Researcher: A lysine, with leucines close by, stands out on a helical face of a bacterial phosphate transport regulator. That protein is our target, and the binder is a nanobody.

Target sequence: MPKFNLMSYIMPPEDKMFFTLFQDSAEICKLSAKLYNEVLETKLTEEKKETALKYRKKGKLSYKLVLKQLNKSFITPIEREDIQYIAVQLNKINKKIVKACLNLEVYHLTEYTEEMKEQALTLVSATEQLGDIIKKFKKVSDVDDITKSNIAMKELETHGDEIHLKAMSELFSGKFDTLDVIKLRDMYKEIENALDACFNVSDTILSVVLKGA

Starting nanobody: QVQLQESGGGLVQAGGSLKLSCTASGLAFILYPLGWFRQIARKKREFVASISDDGSTTNYLDSVKGRFIISRDDAKNTLYLQMNSLKPEDTAVYYCAATLKAGTSTSPSYFQYWGQGTQVTVSS

Predicted complex (target, then binder):
């Protein structure tokens, strides 16, 4: 069967379902990231905990719907491997954000470092950029627009790396007891991994678009 | 592209009934809290009813409680509004709406996707 180039293809409604599910997943990631940021500025209430769990369930369902659509589709708008990779990464981003949010309670963290708050703001920006590049992917935007979005995502990922290095330097400075070092290191790593996955989705989208150019 | 399409509107006598439907393409309703809104010419869109993504929670405008029933069939990707005991003041264009946001807001700005609308006219 011939490969379909997103740039040259007018898709039937069922094929557009993949891009809609990607966009839905990115919106869920953004909602989860904004919730995490709000919790760091206030506290984790039972209401916010329930909201985080609902966003986790929605992300899992969106991923399941992608797999269901893959199973029933003979022809896909892009390589099946790329669809699956993007869906896996989007689900992973949301999982990591929600896990970080719930771990505030599990680790009994009631005070939050400036680096945690900086990570959360960067993550909100990255999930907004994720929605932007997926929207461009769905609309068959030109390579230059998608490249600009990918560069913006790389800059956010690089900023996240800088925050992470600063945070790790503070953690191992001798200012924290050993248990707090373990807890905070885990928190920082979870969000840094979510930022990496945001870039991985962006980079995959650019790669797919470049293959079609 | 996401499209929400309402149907089932029309002309009905006061005291009568209509059932509105809304179907979607390019959007899996099972992910979405859904709602019905209505608009009288040159007025703001008014909340009518909403249903949660799992169907467990429904909300209604006070003036339609007991007369209107919202329901969903996610296997058919369809939202319904059963309208009973219709009154002339129910005359409006009815819109289907969908959102991913968690919460209970009834503001039109809370909803991300909208249908084209279907006219309901209730005569005296």
């Amino acid at each position: 069967m011939p490969k379909f180039n997103l740039m040259s293809y007018i898709m039937p409604p069922e094929d557009k379902m993949f891009f809609t599910l990607f966009q839905d997943s990115a919106e869920i990631c953004k909602l989860s990231a904004k919730l995490y940021n709000e919790v760091l500025e206030t506290k984790l209430t039972e209401e916010k905990k329930e909201t985080a769990l609902k966003y986790r369930k929605k992300g899992k369902l969106s991923y399941k719907l992608v797999l269901k659509q893959l199973n029933k589709s003979f022809i896909t708008p892009i390589e099946r491997e790329d669809i699956q990779y993007i869906a896996v990464q989007l689900n992973k981003i949301n999982k990591k954000i929600v896990k970080a949010c719930l771990n505030l309670e599990v680790y009994h963290l009631t005070e939050y470092t400036e680096e945690m708050k900086e990570q959360a703001l960067t993550l909100v920006s990255a999930t907004e950029q994720l929605g932007d590049i997926i929207k461009k992917f769905k609309k068959v935007s030109d390579v230059d627009d998608i490249t600009k979005s990918n560069i913006a995502m790389k800059e956010l990922e690089t900023h996240g790396d800088e925050i992470h290095l600063k945070a790790m330097s503070e953690l191992f400075s001798g200012k924290f007891d050993t248990l707090d070092v373990i807890k905070l290191r885990d928190m920082y790593k979870e969000i840094e991994n979510a930022l990496d996955a945001c870039f991985n989705v962006s980079d995959t989208i650019l790669s797919v678009v470049l293959k079609g150019a | 592209q996401v499209q929400l399409q309402e149907s089932g509107g029309g002309l009905v006598q006061a005291g009568g009934s209509l059932k509105l439907s809304c179907t979607a393409s390019g959007l899996a309703f099972i992910l979405y809290p859904l709602g019905w809104f209505r608009q009288i010419a040159r007025k703001k869109r008014e909340f009518v009813a909403s249903i949660s993504d799992d169907g467990s929670t429904t909300n209604y405008l006070d003036s339609v409680k007991g007369r209107f029933i919202i329901s969903r069939d996610d296997a058919k990707n369809t939202l319904y509004l059963q309208m009973n005991s219709l009154k002339p003041e129910d005359t409006a264009v009815y819109y289907c709406a969908a959102t991913l946001k968690a919460g209970t807001s009834t503001s039109p700005s809370y909803f991300q996707y909208w249908g084209q609308g279907t006219q309901v006219t209730v005569s005296s």

How do they meet?

Modeller: Every structure here is computed, and each effect on binding is a judgement from a model's rating of the interface, with nothing measured. Numbering is sequential along each chain, without an antibody scheme. The lysine is target K58, which forms a salt bridge with binder D53 in CDR2. CDR1 lies against target D24, L61, S62 and L65, while CDR3 reaches E27, I28 and Y55.

Researcher: Swaps are always in the binder. What does L31->Y + Y113->Q do?

Modeller: The predicted effect is strongly negative. Binder L31, in CDR1, nestles among target D24, L61, S62 and L65, with a backbone hydrogen bond to K58, whereas Y113 in CDR3 has no lasting contact. The mutant cannot be placed reliably. Tyrosine may be too bulky at 31, though the swaps aren't separated.

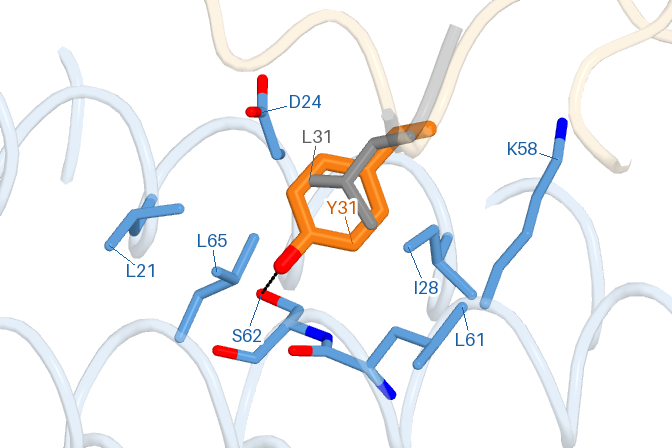
L31->Y, with the old side chain in gray, the new in orange, and target residues including D24, L61 and L65 in blue. Only one of the repeated predictions is pictured each time, with dashes for its possible hydrogen bonds; the discussion ignores those that don't recur across predictions.

Researcher: And G26->N + L31->E?

Modeller: Sharply negative in the prediction, with no dependable pose. Binder G26, in CDR1, originally hydrogen-bonds to target T20 through its backbone, a geometry asparagine might disturb. Glutamate at 31 would put a charge among the target's leucines and beside acidic D24.

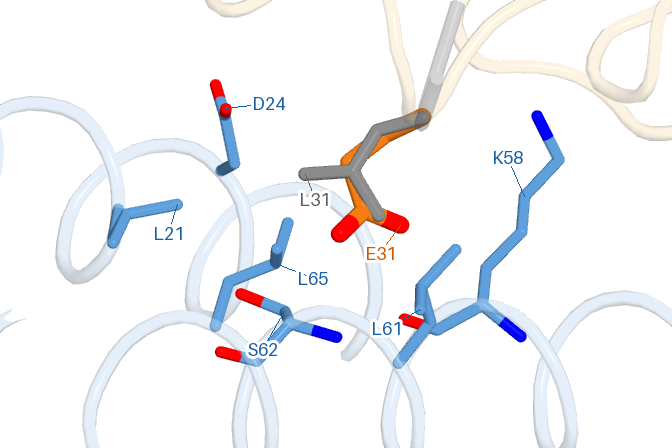
L31->E beside target D24, K58, L61 and L65.

Researcher: How about G26->T + Y32->L?

Modeller: The predicted effect is heavily negative, and the placement is uncertain. Binder Y32 in CDR1 both rests against target D24 and hydrogen-bonds to it, and leucine's side chain cannot make that bond. Branched threonine could also restrict the loop at 26.

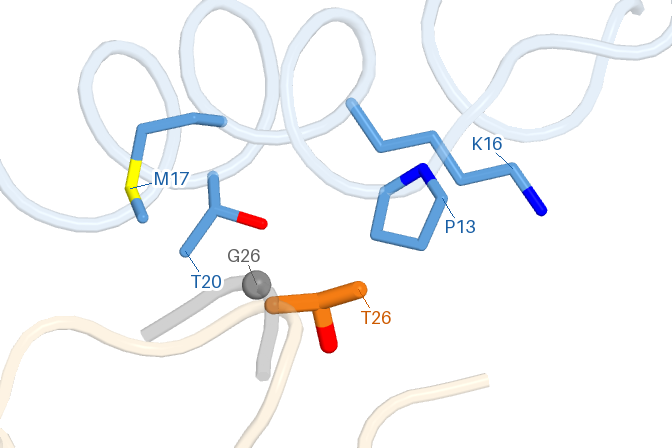
G26->T, laid onto the earlier design's pose, near target M17 and T20.

Researcher: What about L31->Y + L100->V + A102->T?

Modeller: A large negative effect is predicted. In the starting CDR3, L100 lies across target D24, E27 and I28, and A102 touches Y55. Valine shortens the reach, threonine adds a polar branch, and 31 grows again. Without a trustworthy pose, I can't divide the blame.

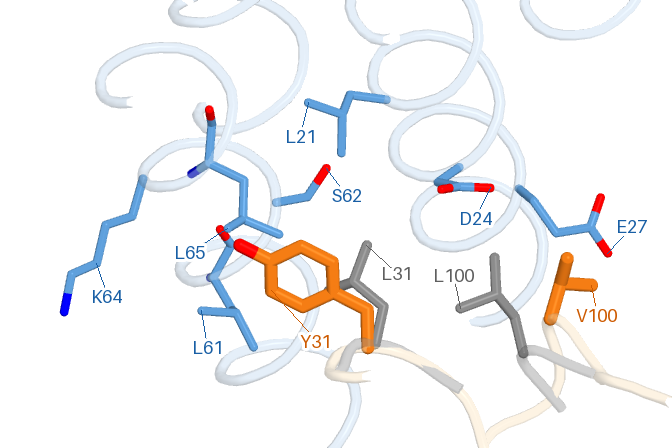
L31->Y + L100->V, laid onto the earlier design's pose, near target D24, E27, L61 and L65.

Researcher: And L31->R + L100->T + K101->E?

Modeller: The predicted effect is very negative, with no settled pose. Both binder leucines give way to polar residues, plausibly costing nonpolar contact. The charge also reverses at binder 101, whose lysine only grazes the target's own L31.

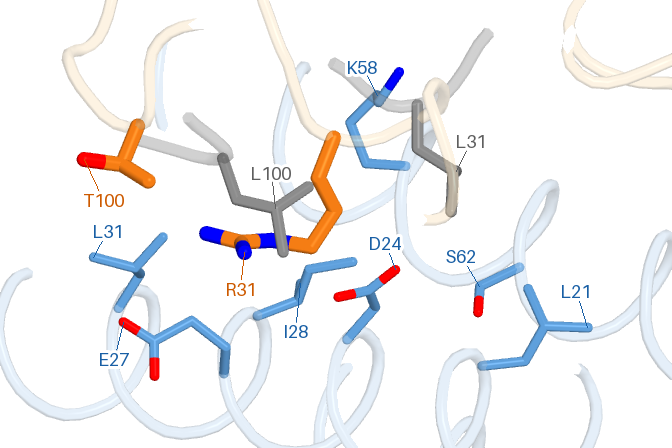
L31->R + L100->T with target D24, E27, I28 and K58.

Researcher: What happens with I30->F alone?

Modeller: It has a strongly negative predicted effect. Binder I30 in CDR1 leans on target L61, while the mutant has no reliable placement. Phenylalanine is also hydrophobic, so I infer that shape matters here.

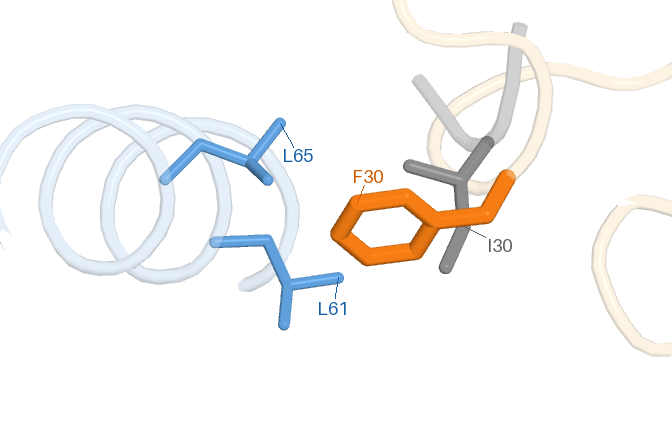
I30->F next to target L61 and L65.

Researcher: And I30->V + L100->R + A102->V?

Modeller: The predicted effect is negative, though less severe. Valine trims the binder's contact residue for target L61, and the side chain facing Y55 grows. Arginine might suit target D24 and E27, but the pose is too uncertain to show any pairing.

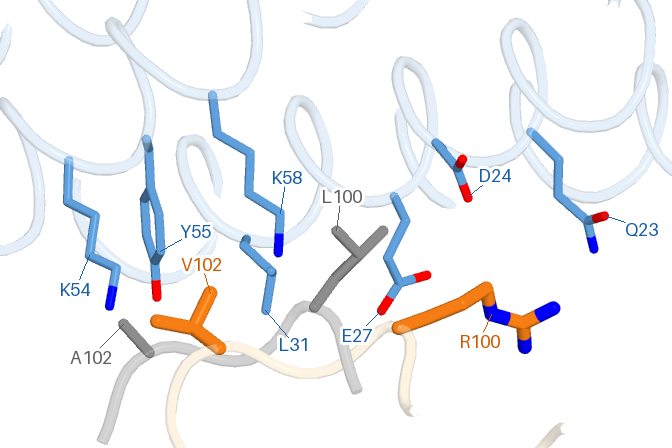
L100->R + A102->V near target D24, E27 and Y55.

Researcher: What does P108->S do?

Modeller: Its predicted effect is about neutral. Neither residue at this CDR3 position keeps contact with the target, which may explain the tolerance. The starting design remains the running best.

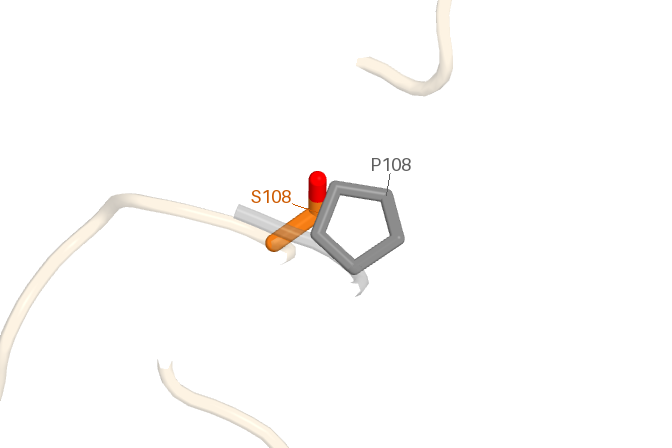
P108->S, with no target residue close enough to draw.

Researcher: How does A28->L fare?

Modeller: The predicted effect is positive, making this the running best. Alanine in CDR1 just brushes target L65, whereas leucine settles against both M17 and L65, a nonpolar match that may explain the gain. Elsewhere, binder K101 closes on target L31, and binder A102 adds contact with K54 and a backbone hydrogen bond to Y55.

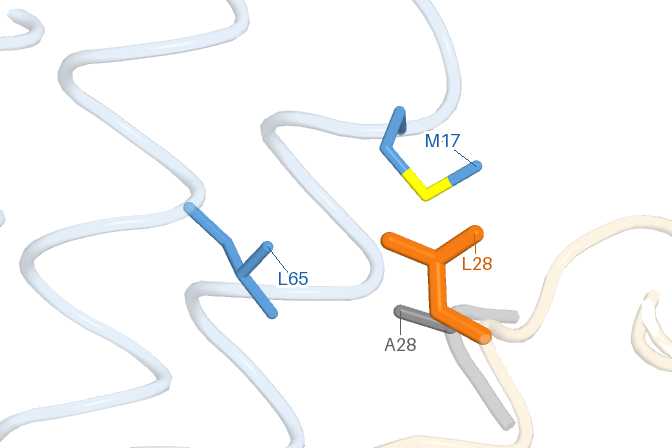
A28->L beside target M17 and L65.

Researcher: On that background, P33->Q + T104->S?

Modeller: Positive, by the prediction, and both swaps carry forward. Binder 33 in CDR1 only skims target K58 before and after, and 104 in CDR3 has no persistent contact either way. The contacts don't explain the gain.

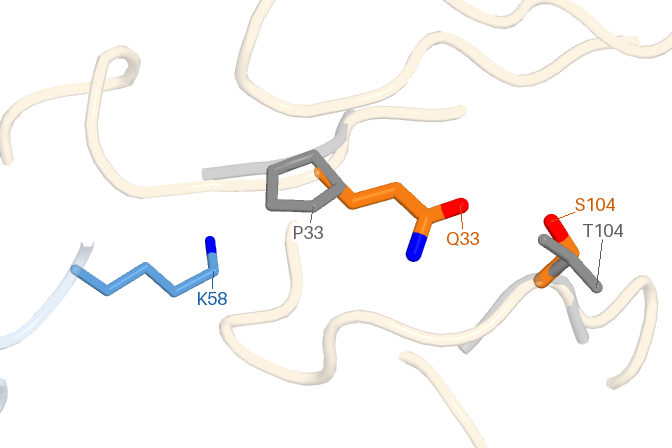
P33->Q + T104->S, with target K58.

Researcher: And K101->L?

Modeller: This has a negative predicted effect, so lysine stays in the running best. Both side chains lie against target L31, leaving the loss unexplained. A nonpolar neighbour apparently doesn't guarantee that leucine helps.

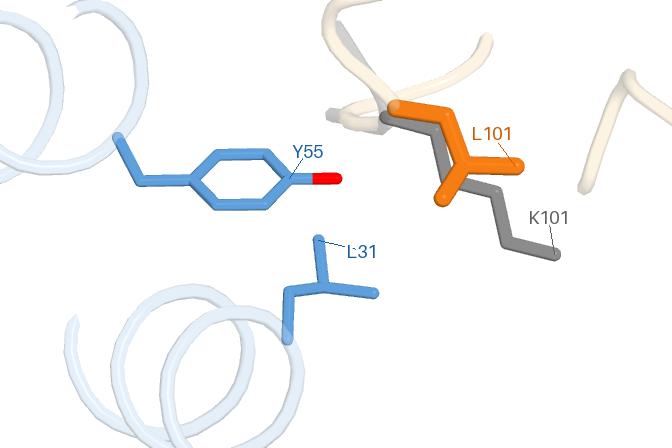
K101->L near target L31 and Y55.

Researcher: What about L28->A + K101->Y + S107->G?

Modeller: The predicted effect is positive, and this mutant becomes the running best. Binder 28 gives up its close fit with target M17 and L65, now just brushing L21, D24 and L65. Binder Y101 keeps the contact with target L31, and 107 in CDR3 still makes no lasting one. Binder I30 gains target L65 and binder S104 hydrogen-bonds to E47, while binder Q112 loses its hydrogen bond to E27. No single swap can be credited, but leucine at 28 is dispensable in this combination.

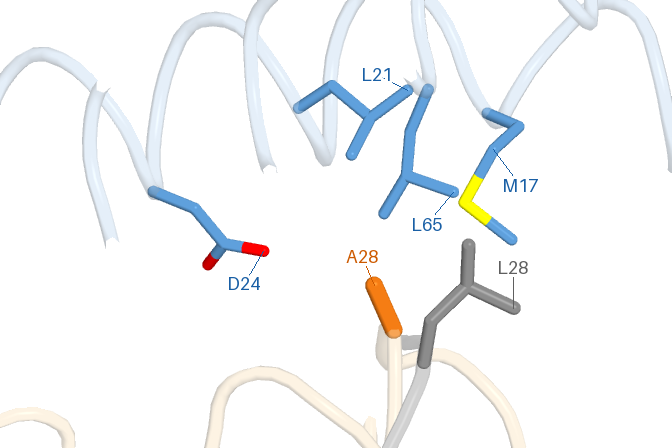
L28->A near target M17, L21, D24 and L65.

Researcher: From there, D53->W + Y101->D?

Modeller: The prediction shows a large negative effect. Tryptophan spreads over target K57, K58 and L61 but forfeits the salt bridge to K58, and binder D54 loses its own to K57. Binder D101 trades contact with target L31 for a hydrogen bond to Y55, and binder L31 loses target L65. New backbone hydrogen bonds appear elsewhere, but I suspect they can't replace the charge pairing.

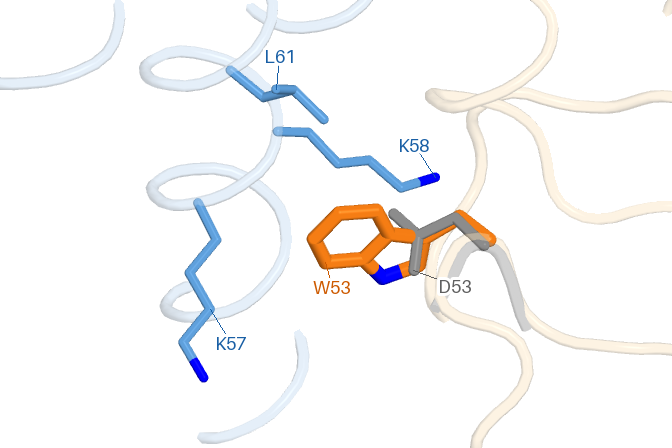
D53->W against target K57, K58 and L61.

Researcher: And Q33->E + L100->F + S104->Y?

Modeller: Strongly negative, as predicted effects go, and the pose shifts. Binder L100 by now rests on target D24 and E27. Phenylalanine adds I28, L31, Y55 and a backbone bond to K58. However, binder E33 only skims target K54 and K58, and Y104 drops the bond to E47. Binder I30, D54 and A102 lose target L61, K57 and K54 respectively. The larger ring may gain its contacts by displacing the rest.

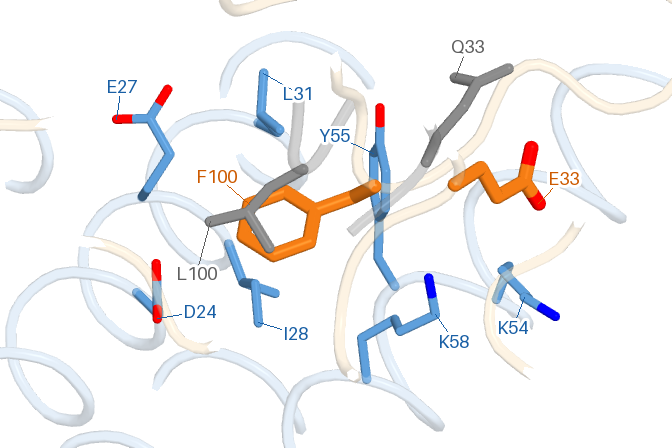
L100->F + Q33->E with target D24, E27, Y55 and K58.

Researcher: What of L100->P + G103->R?

Modeller: Here the predicted effect is deeply negative. Proline keeps target E27 and gains a backbone bond to K58, but loses D24. Binder 103 moves from grazing target T51 and Y55 to grazing E47, without a salt bridge. Despite some new polar contacts, binder I30, D54 and A102 lose target L65, K57 and K54 respectively. Replacing glycine and adding proline may both constrain CDR3.

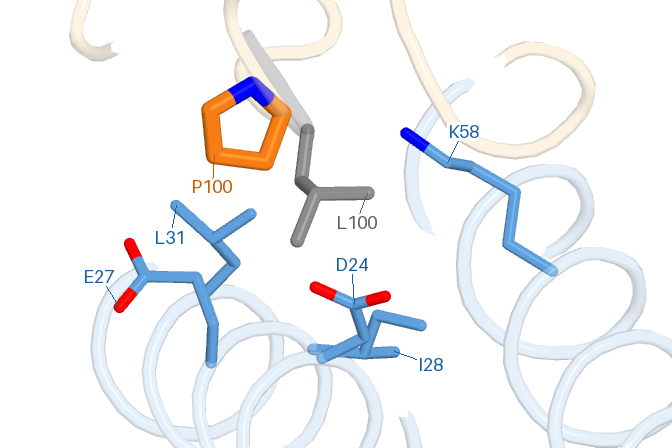
L100->P near target D24, E27 and K58.

Researcher: Which design is best overall?

Modeller: The one carrying P33->Q + K101->Y + T104->S + S107->G, with alanine restored at 28. Its modelled interface is confident, and its predicted binding is far better than the start's.

Final nanobody: QVQLQESGGGLVQAGGSLKLSCTASGLAFILYQLGWFRQIARKKREFVASISDDGSTTNYLDSVKGRFIISRDDAKNTLYLQMNSLKPEDTAVYYCAATLYAGSSTGPSYFQYWGQGTQVTVSS

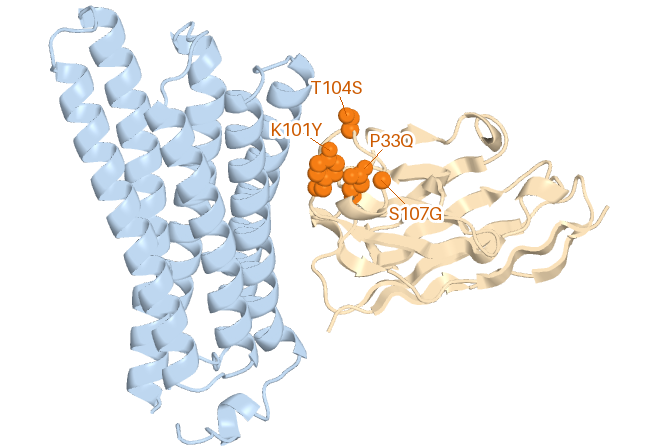
The final complex, with the target in pale blue, the binder in pale orange and the changed side chains as orange spheres.

Researcher: So what does this target want?

Modeller: The predictions favor aliphatic binder residues, I30 and L31, against target L61 and L65, with Y32 hydrogen-bonding to D24. They favor acidic binder D53 and D54 opposite target K58 and K57. In CDR3, they favor L100 across target D24 and E27, Y101 against target L31, small A102 beside K54 and Y55, and S104 bonding to E47.

They argue against phenylalanine at binder 30 and leucine at 101, each tested alone. Mutants replacing binder L31, Y32, D53 or L100 all fare worse, though always with other swaps present. Avoid trading those snug fits and salt bridges for a bulkier side chain simply because it touches more of the target.